Engineer: The target is a DUF4304 domain-containing protein from Flavobacteriaceae.

Target sequence: MQSKEFKKLVESNSQKLNLEKYKTAFYAESEDSIVFLILRRSGYSSKYYLRLKTEIKPFKNDLDKEEFVKHDIADILLSLDSESPEIFDLENSLTDSERSEKMENFFTTTVKEWINNMLSKKSISDKHNYENLFLLPYTKSKLGFK

Starting minibinder: MRNVDLDSLNIEGEVNSKELKKLVKRAKKEIKKKEKEGYKVKRIYIEFLKNELLIVVEFEEPPDSMAFSLILPEEVLEKAKKEYSFSLKR

Structure prediction before any mutation:
């Protein structure tokens, strides 16, 4: 699958989850947090990384979406591509049909579940030790973790 | 977790040395902005999340934190883990 087709595949699946679009990123917002789904490409190969960045409310300052998507590590960073790495490696032997089917299943199960988890302070607290999840030190302190 | 001197941060080999220097420069810029706002750096350390090297900064007065990330090839990450990581969750 070519990079252009892959990006469209990710975009179409993100839209099926009713996410709002900001440039190349997609996001959802709740009373507890804002969550951004961001696709990044390797500088070294045709591998992609799907990240979920979460900022817990209340925000200290107005959120600048451009800076948030581009530069900041949010309160929480999740490596979603690590849950199903074969989908995000365009150099493997998956056919376009196989990749599309796997991506749809991944979005409707794993991605949807993790977006919902990150939209809730309770779910964040329950999942905070998950291996693909990184919480900033202050985030841990604010939520009552050590 | 061991404090890291950003001026001496290096990963053996030529791969990604330019990107690492950019990450360090950005981190220094943002730390200086926080210090001008009255924040005091408590510590700076390296952490890892899968394919990412993270520079993590903690502030103590007032409490806050930030991080800066760089995606690296697995071979480079493994070298960095040997050099800079003292508290991997896994």
């Amino acid at each position: 699958m070519q990079s252009k087709e892959f990006k469209k595949l990710v975009e179409s699946n993100s839209q099926k989850l009713n996410l709002e679009k900001y440039k190349t990123a997609f996001y959802a917002e709740s009373e507890d947090s804002i969550v951004f789904l961001i696709l990044r490409r390797s500088g070294y190969s045709s591998k992609y990384y799907l990240r979920l960045k979460t900022e817990i409310k209340p925000f200290k300052n107005d959120l600048d979406k451009e800076e948030f998507v581009k530069h900041d590590i949010a309160d929480i960073l999740l490596s979603l591509d690590s849950e199903s790495p074969e989908i995000f490696d365009l150099e493997n032997s998956l056919t376009d049909s196989e990749r599309s089917e796997k991506m749809e299943n991944f979005f409707t199960t794993t991605v949807k579940e993790w977006i919902n988890n990150m939209l809730s302070k309770k779910s964040i607290s329950d999942k905070h030790n998950y291996e693909n999840l990184f919480l900033l030190p202050y985030t841990k302190s604010k939520l009552g973790f050590k | 977790m061991r404090n890291v001197d950003l001026d001496s941060l290096n990963i053996e080999g030529e791969v990604n040395s330019k990107e690492l220097k950019k990450l360090v420069k950005r981190a220094k810029k943002e730390i200086k902005k926080k210090e001008k706002e009255g924040y005091k750096v408590k510590r700076i350390y390296i952490e890892f999340l899968k394919n990412e090297l993270l520079i993590v900064v903690e502030f103590e007065e007032p409490p806050d934190s930030m991080a800066f990330s760089l995606i690296l090839p697995e071979e480079v990450l493994e070298k960095a883990k040997k050099e800079y990581s003292f508290s991997l969750k896994r």

Analyst: The structures are predicted and the binding outcomes are computed from them, so nothing here is measured.

Engineer: What does R26K+E52R do to the starting binder?

Analyst: It is predicted to weaken binding. In the binder's first helix, R26 forms a salt bridge with target D72 and a hydrogen bond to the backbone of target H71; lysine keeps neither. On the second strand, E52 pairs with target R40 and R51, whereas arginine brings positive charge up against R51. Either substitution could be responsible, and the starting design remains the parent.

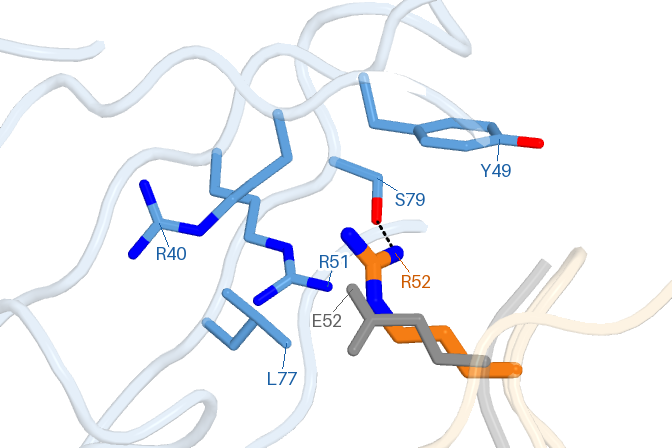
E52R with target R40, R51 and S79, showing the old side chain in gray, the new one in orange and target residues in blue. Only one of the repeated predictions is pictured each time, with dashes for its possible hydrogen bonds; the text follows the consensus of the predictions, so the two can differ.

Engineer: What about P63Y?

Analyst: That gives a predicted gain. The proline, in a binder loop, touches only target Y138, while tyrosine lies against P137, Y138 and S141. The larger ring probably helps by covering more of this helical patch. This mutant becomes the parent.

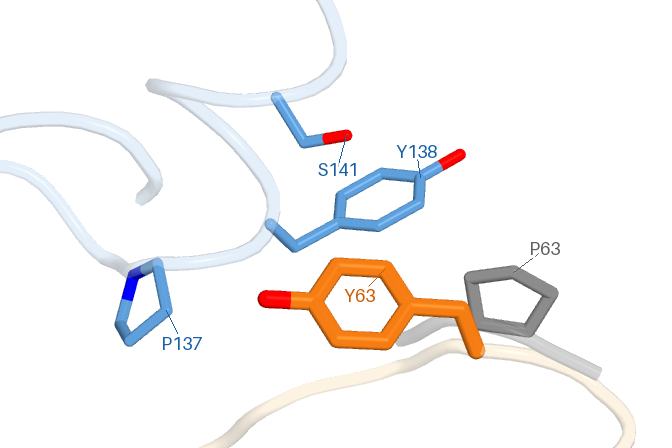
P63Y with target P137, Y138 and S141.

Engineer: And K89A?

Analyst: Predicted binding is essentially unchanged. Position 89 lies in the binder's second helix, where neither lysine nor alanine makes lasting contact with the target. The parent stays.

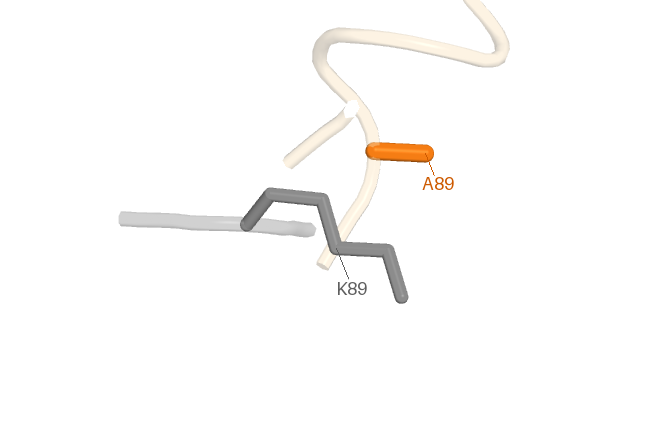
K89A, with the old binder laid onto the new pose and no target residue close enough to draw.

Engineer: How does D64A+I71E fare?

Analyst: The pair is computed to be unfavorable and is dropped. Both sit on the binder's third strand. Alanine removes the salt bridge from D64 to target K60. Where I71 rests on target Y49, glutamate adds hydrogen bonds to S42, Y49 and the backbone of G43 and Y44. Binder L49, N51 and V56 also lose packing. The new bonds may not make up for these losses, but the two substitutions can't be judged separately here.

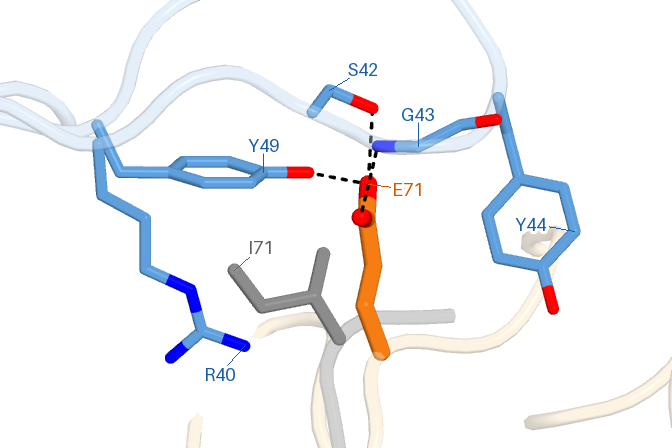
I71E with target R40, S42, G43, Y44 and Y49.

Engineer: What if the substitution is I71Y?

Analyst: It is computed to be about neutral. Tyrosine keeps the contact with target Y49, extends it to R40 and R51, and hydrogen-bonds to R51. Meanwhile binder L49 loses target N132 and binder A67 loses target F134, which may cancel the benefit. The parent keeps isoleucine.

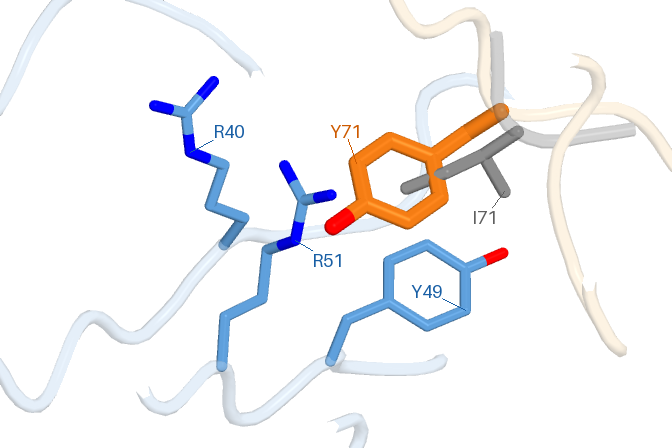
I71Y with target R40, Y49 and R51.

Engineer: And E52R by itself?

Analyst: The result is a predicted loss. Arginine packs against target R51 and L77, but it replaces a salt bridge to R51 with two neighboring positive charges. That reversal is the likely cause, and it may also account for the outcome of R26K+E52R. E52 stays.

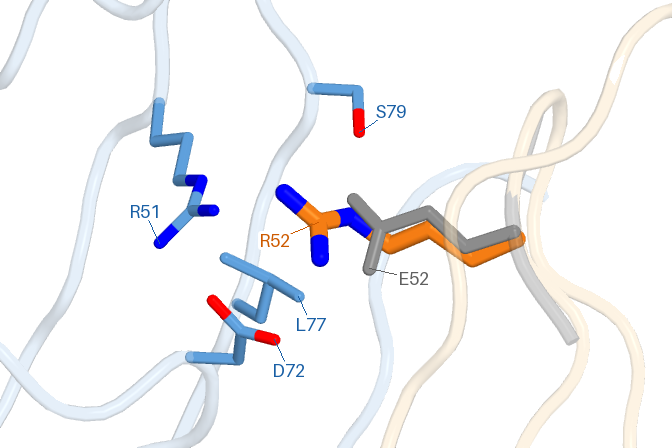
E52R with target R51, D72, L77 and S79.

Engineer: What happens with A67L+I71Q?

Analyst: This mutant is predicted to weaken binding sharply. On the third strand, A67 fits against target I73 and F134; leucine leaves I73 and meets L77, F134 and L136. Glutamine keeps isoleucine's contact with target Y49 and adds a hydrogen bond to D81, while binder S65 comes away from target P137. The bulkier leucine might shift the strand, though the contacts don't explain so large a loss or single out either substitution. Neither is kept.

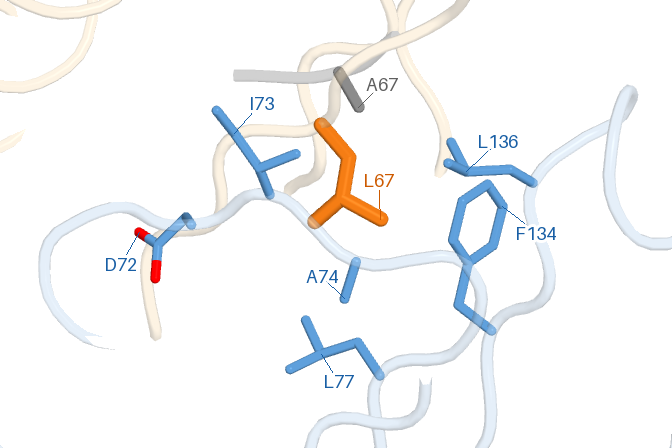
A67L with target I73, L77, F134 and L136.

Engineer: How about E19K+N51P?

Analyst: Together they are computed to be favorable. In the first helix, E19 only grazes target Y44, but lysine hydrogen-bonds to it, as binder N16 stops doing so. In the loop between the first two strands, proline touches target Y49 just as asparagine does. Nearby, binder L49 trades target F134 for R51 and S79, and the backbone of binder K50 bonds to target R51. Proline may hold the loop in a helpful shape, although the credit can't be divided. Both enter the new parent.

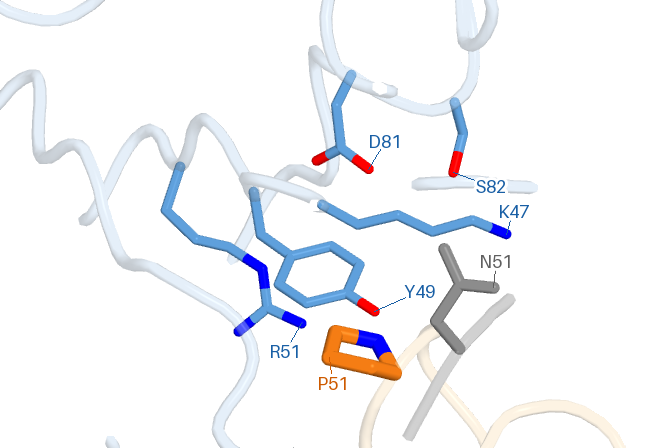
N51P with target Y49, R51, D81 and S82.

Engineer: What does K89M do?

Analyst: It makes no real difference to predicted binding. Methionine, like lysine, finds no steady partner on the target from this part of the second helix, so the parent stands.

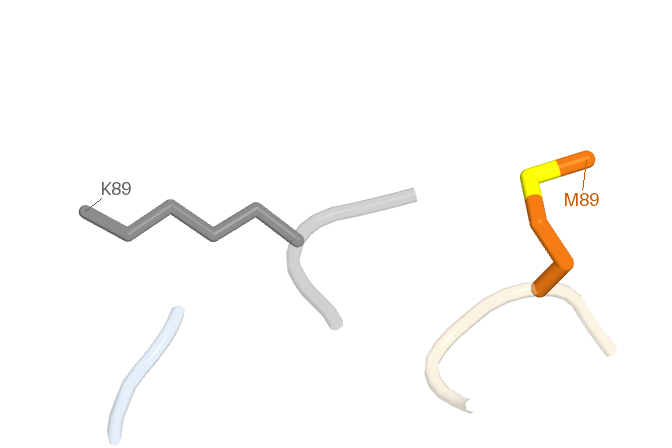
K89M, with the old binder laid onto the new pose and no target residue near enough to show.

Engineer: And K19I+L72Y?

Analyst: That brings a large predicted loss. Isoleucine can't make the hydrogen bond from K19 to target Y44. At binder loop position 72, leucine merely brushes target Y44, and tyrosine merely brushes Y49. The contacts of binder L49 with target R51 and S79 disappear, as does the backbone bond from binder K50 to target R51. The effect thus seems to spread beyond the substituted sites, and it can't be pinned on either one. The parent is retained.

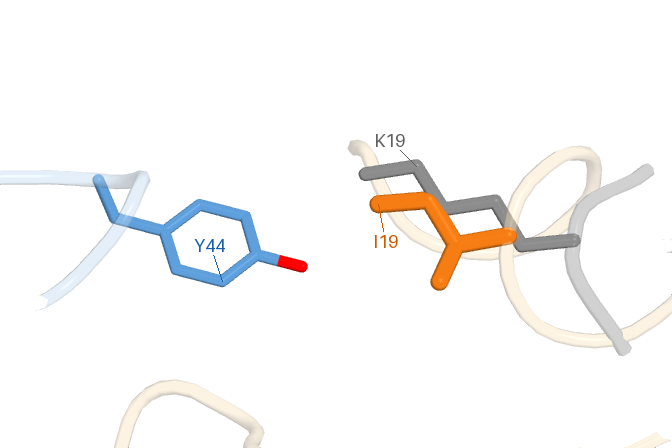
K19I with target Y44.

Engineer: What about I71E alone on this parent?

Analyst: It is predicted to strengthen binding. Here I71 lies against target Y44 and bonds to it through the backbone. Glutamate preserves both interactions, forms a salt bridge with target R40, and hydrogen-bonds to S42 and the backbone of G43. A carboxylate appears well suited to these hydrogen-bond donors and the positive charge beside them. That casts suspicion on D64A in the earlier pair, though the parent has also changed since then. E71 is carried forward.

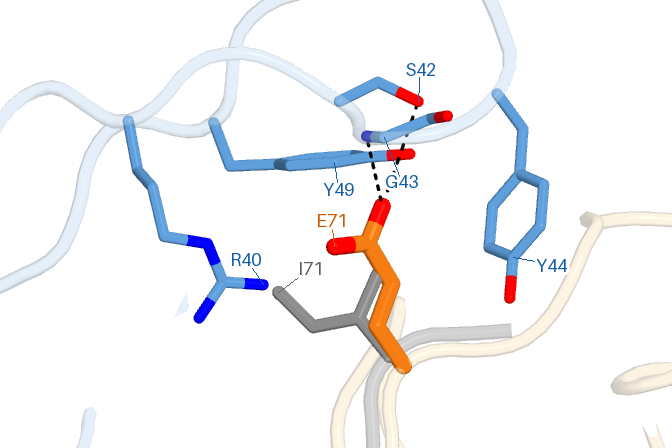
I71E with target R40, S42, G43, Y44 and Y49.

Engineer: How does L49F compare?

Analyst: Predicted binding stays about level. On the binder's first strand, L49 packs against target R51, L77, S79 and N132. Phenylalanine picks up L78 and F134 but gives up N132 and the backbone hydrogen bond to R51, and binder A67 loses target F134. It looks like an even exchange between hydrophobic side chains, and leucine stays.

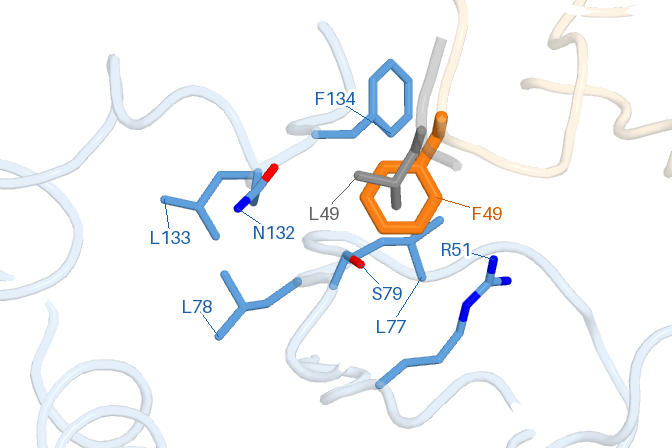
L49F with target R51, L77, L78, S79, N132 and F134.

Engineer: And K89A on the current parent?

Analyst: Again the computed effect is negligible, with neither side chain engaging the target. A hydrogen bond appears between binder E74 and target Y49 without shifting the outcome, and the parent is unchanged.

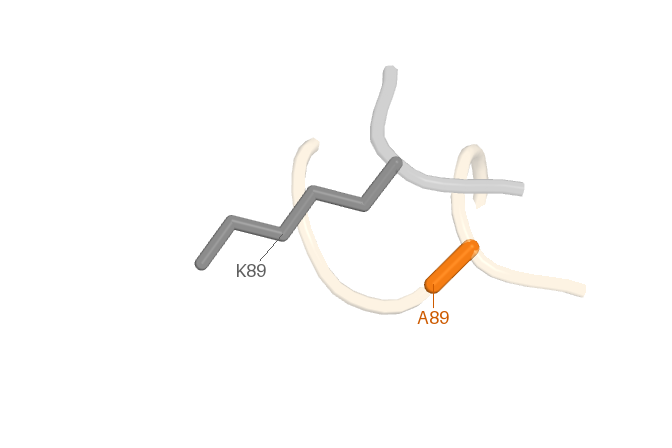
K89A, with the old binder laid onto the new pose and no target residue within drawing range.

Engineer: What comes of E47D?

Analyst: There is neither a predicted gain nor a loss. From the first strand, both glutamate and the shorter aspartate touch target F134, and binder L49 now reaches that ring too. The extra length of glutamate seems unimportant, but the parent keeps it.

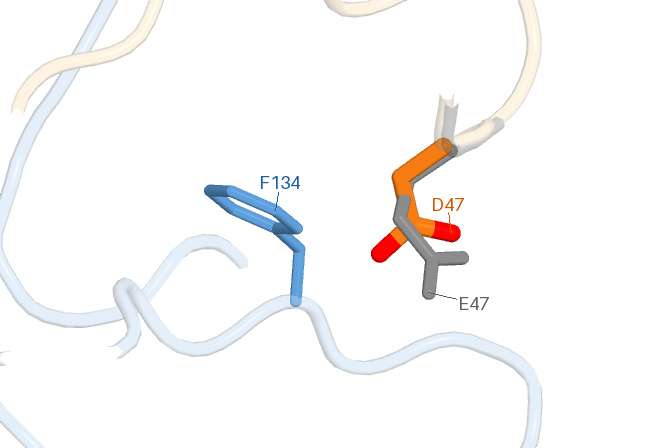
E47D with target F134.

Engineer: What about P51E?

Analyst: It is computed to be strongly unfavorable. Glutamate still touches target Y49, as proline does, but binder L49 loses its packing against target R51, L77 and S79, gaining F134 instead. Binder K34 also comes close to the like-charged target K60. Since asparagine, proline and glutamate all reach Y49, proline's value probably lies in restraining the loop and positioning L49. P51 is retained.

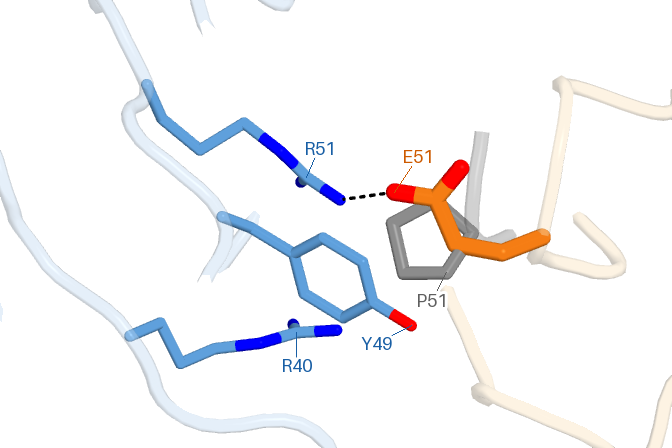
P51E with target R40, Y49 and R51.

Engineer: And K19Y?

Analyst: Binding is predicted to hold about steady. Tyrosine only skims target Y44, so lysine's hydrogen bond is gone, yet the outcome hardly moves. That bond therefore looks dispensable, and its removal alone is unlikely to explain the predicted loss with K19I+L72Y. The parent keeps lysine.

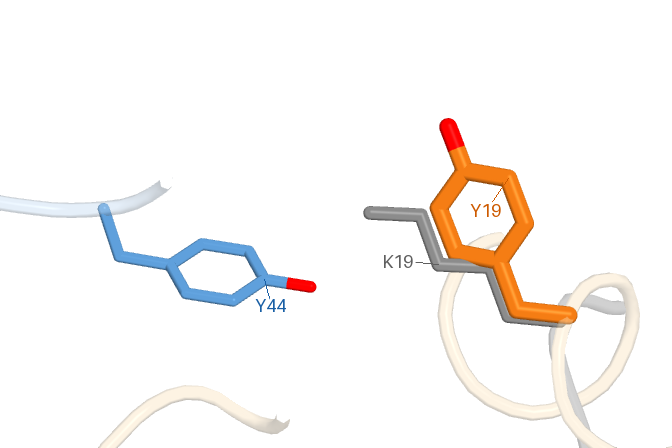
K19Y with target Y44.

Engineer: Which design comes out best overall?

Analyst: The one carrying E19K+N51P+P63Y+I71E. It shows a large predicted gain over the start, and its interface is modelled with confidence.

Final sequence: MRNVDLDSLNIEGEVNSKKLKKLVKRAKKEIKKKEKEGYKVKRIYIEFLKPELLIVVEFEEPYDSMAFSLELPEEVLEKAKKEYSFSLKR

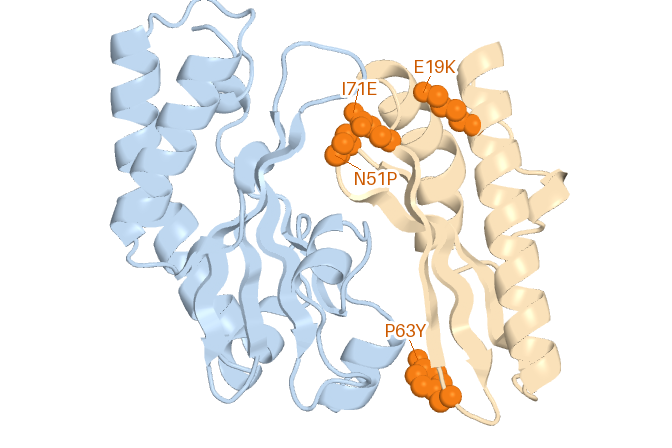
The whole final complex, with the target in pale blue, the binder in pale orange and the side chains that differ from the start as orange spheres.

Engineer: So what does this target want from a binder?

Analyst: The predictions favor acidic side chains facing its arginines: binder E52 against target R40 and R51, and binder E71 against R40 and the loop from S42 to Y44. They favor tyrosine at binder 63, covering target P137, Y138 and S141. Proline is preferred at binder 51, beside a leucine or phenylalanine at 49 that packs against target R51, L77 and S79.

Binder L54, V56 and A67 supply hydrophobic contact around target F134, and binder D64 pairs with target K60. Keeping A67 small and D64 acidic is prudent, though the evidence comes only from paired substitutions. Binder 19 accepts lysine or tyrosine, 47 accepts either acid, and 89 is indifferent to the residues tried. The predictions argue against arginine at binder 52 and glutamate at 51, and they call for caution with A67L+I71Q, K19I+L72Y and D64A+I71E.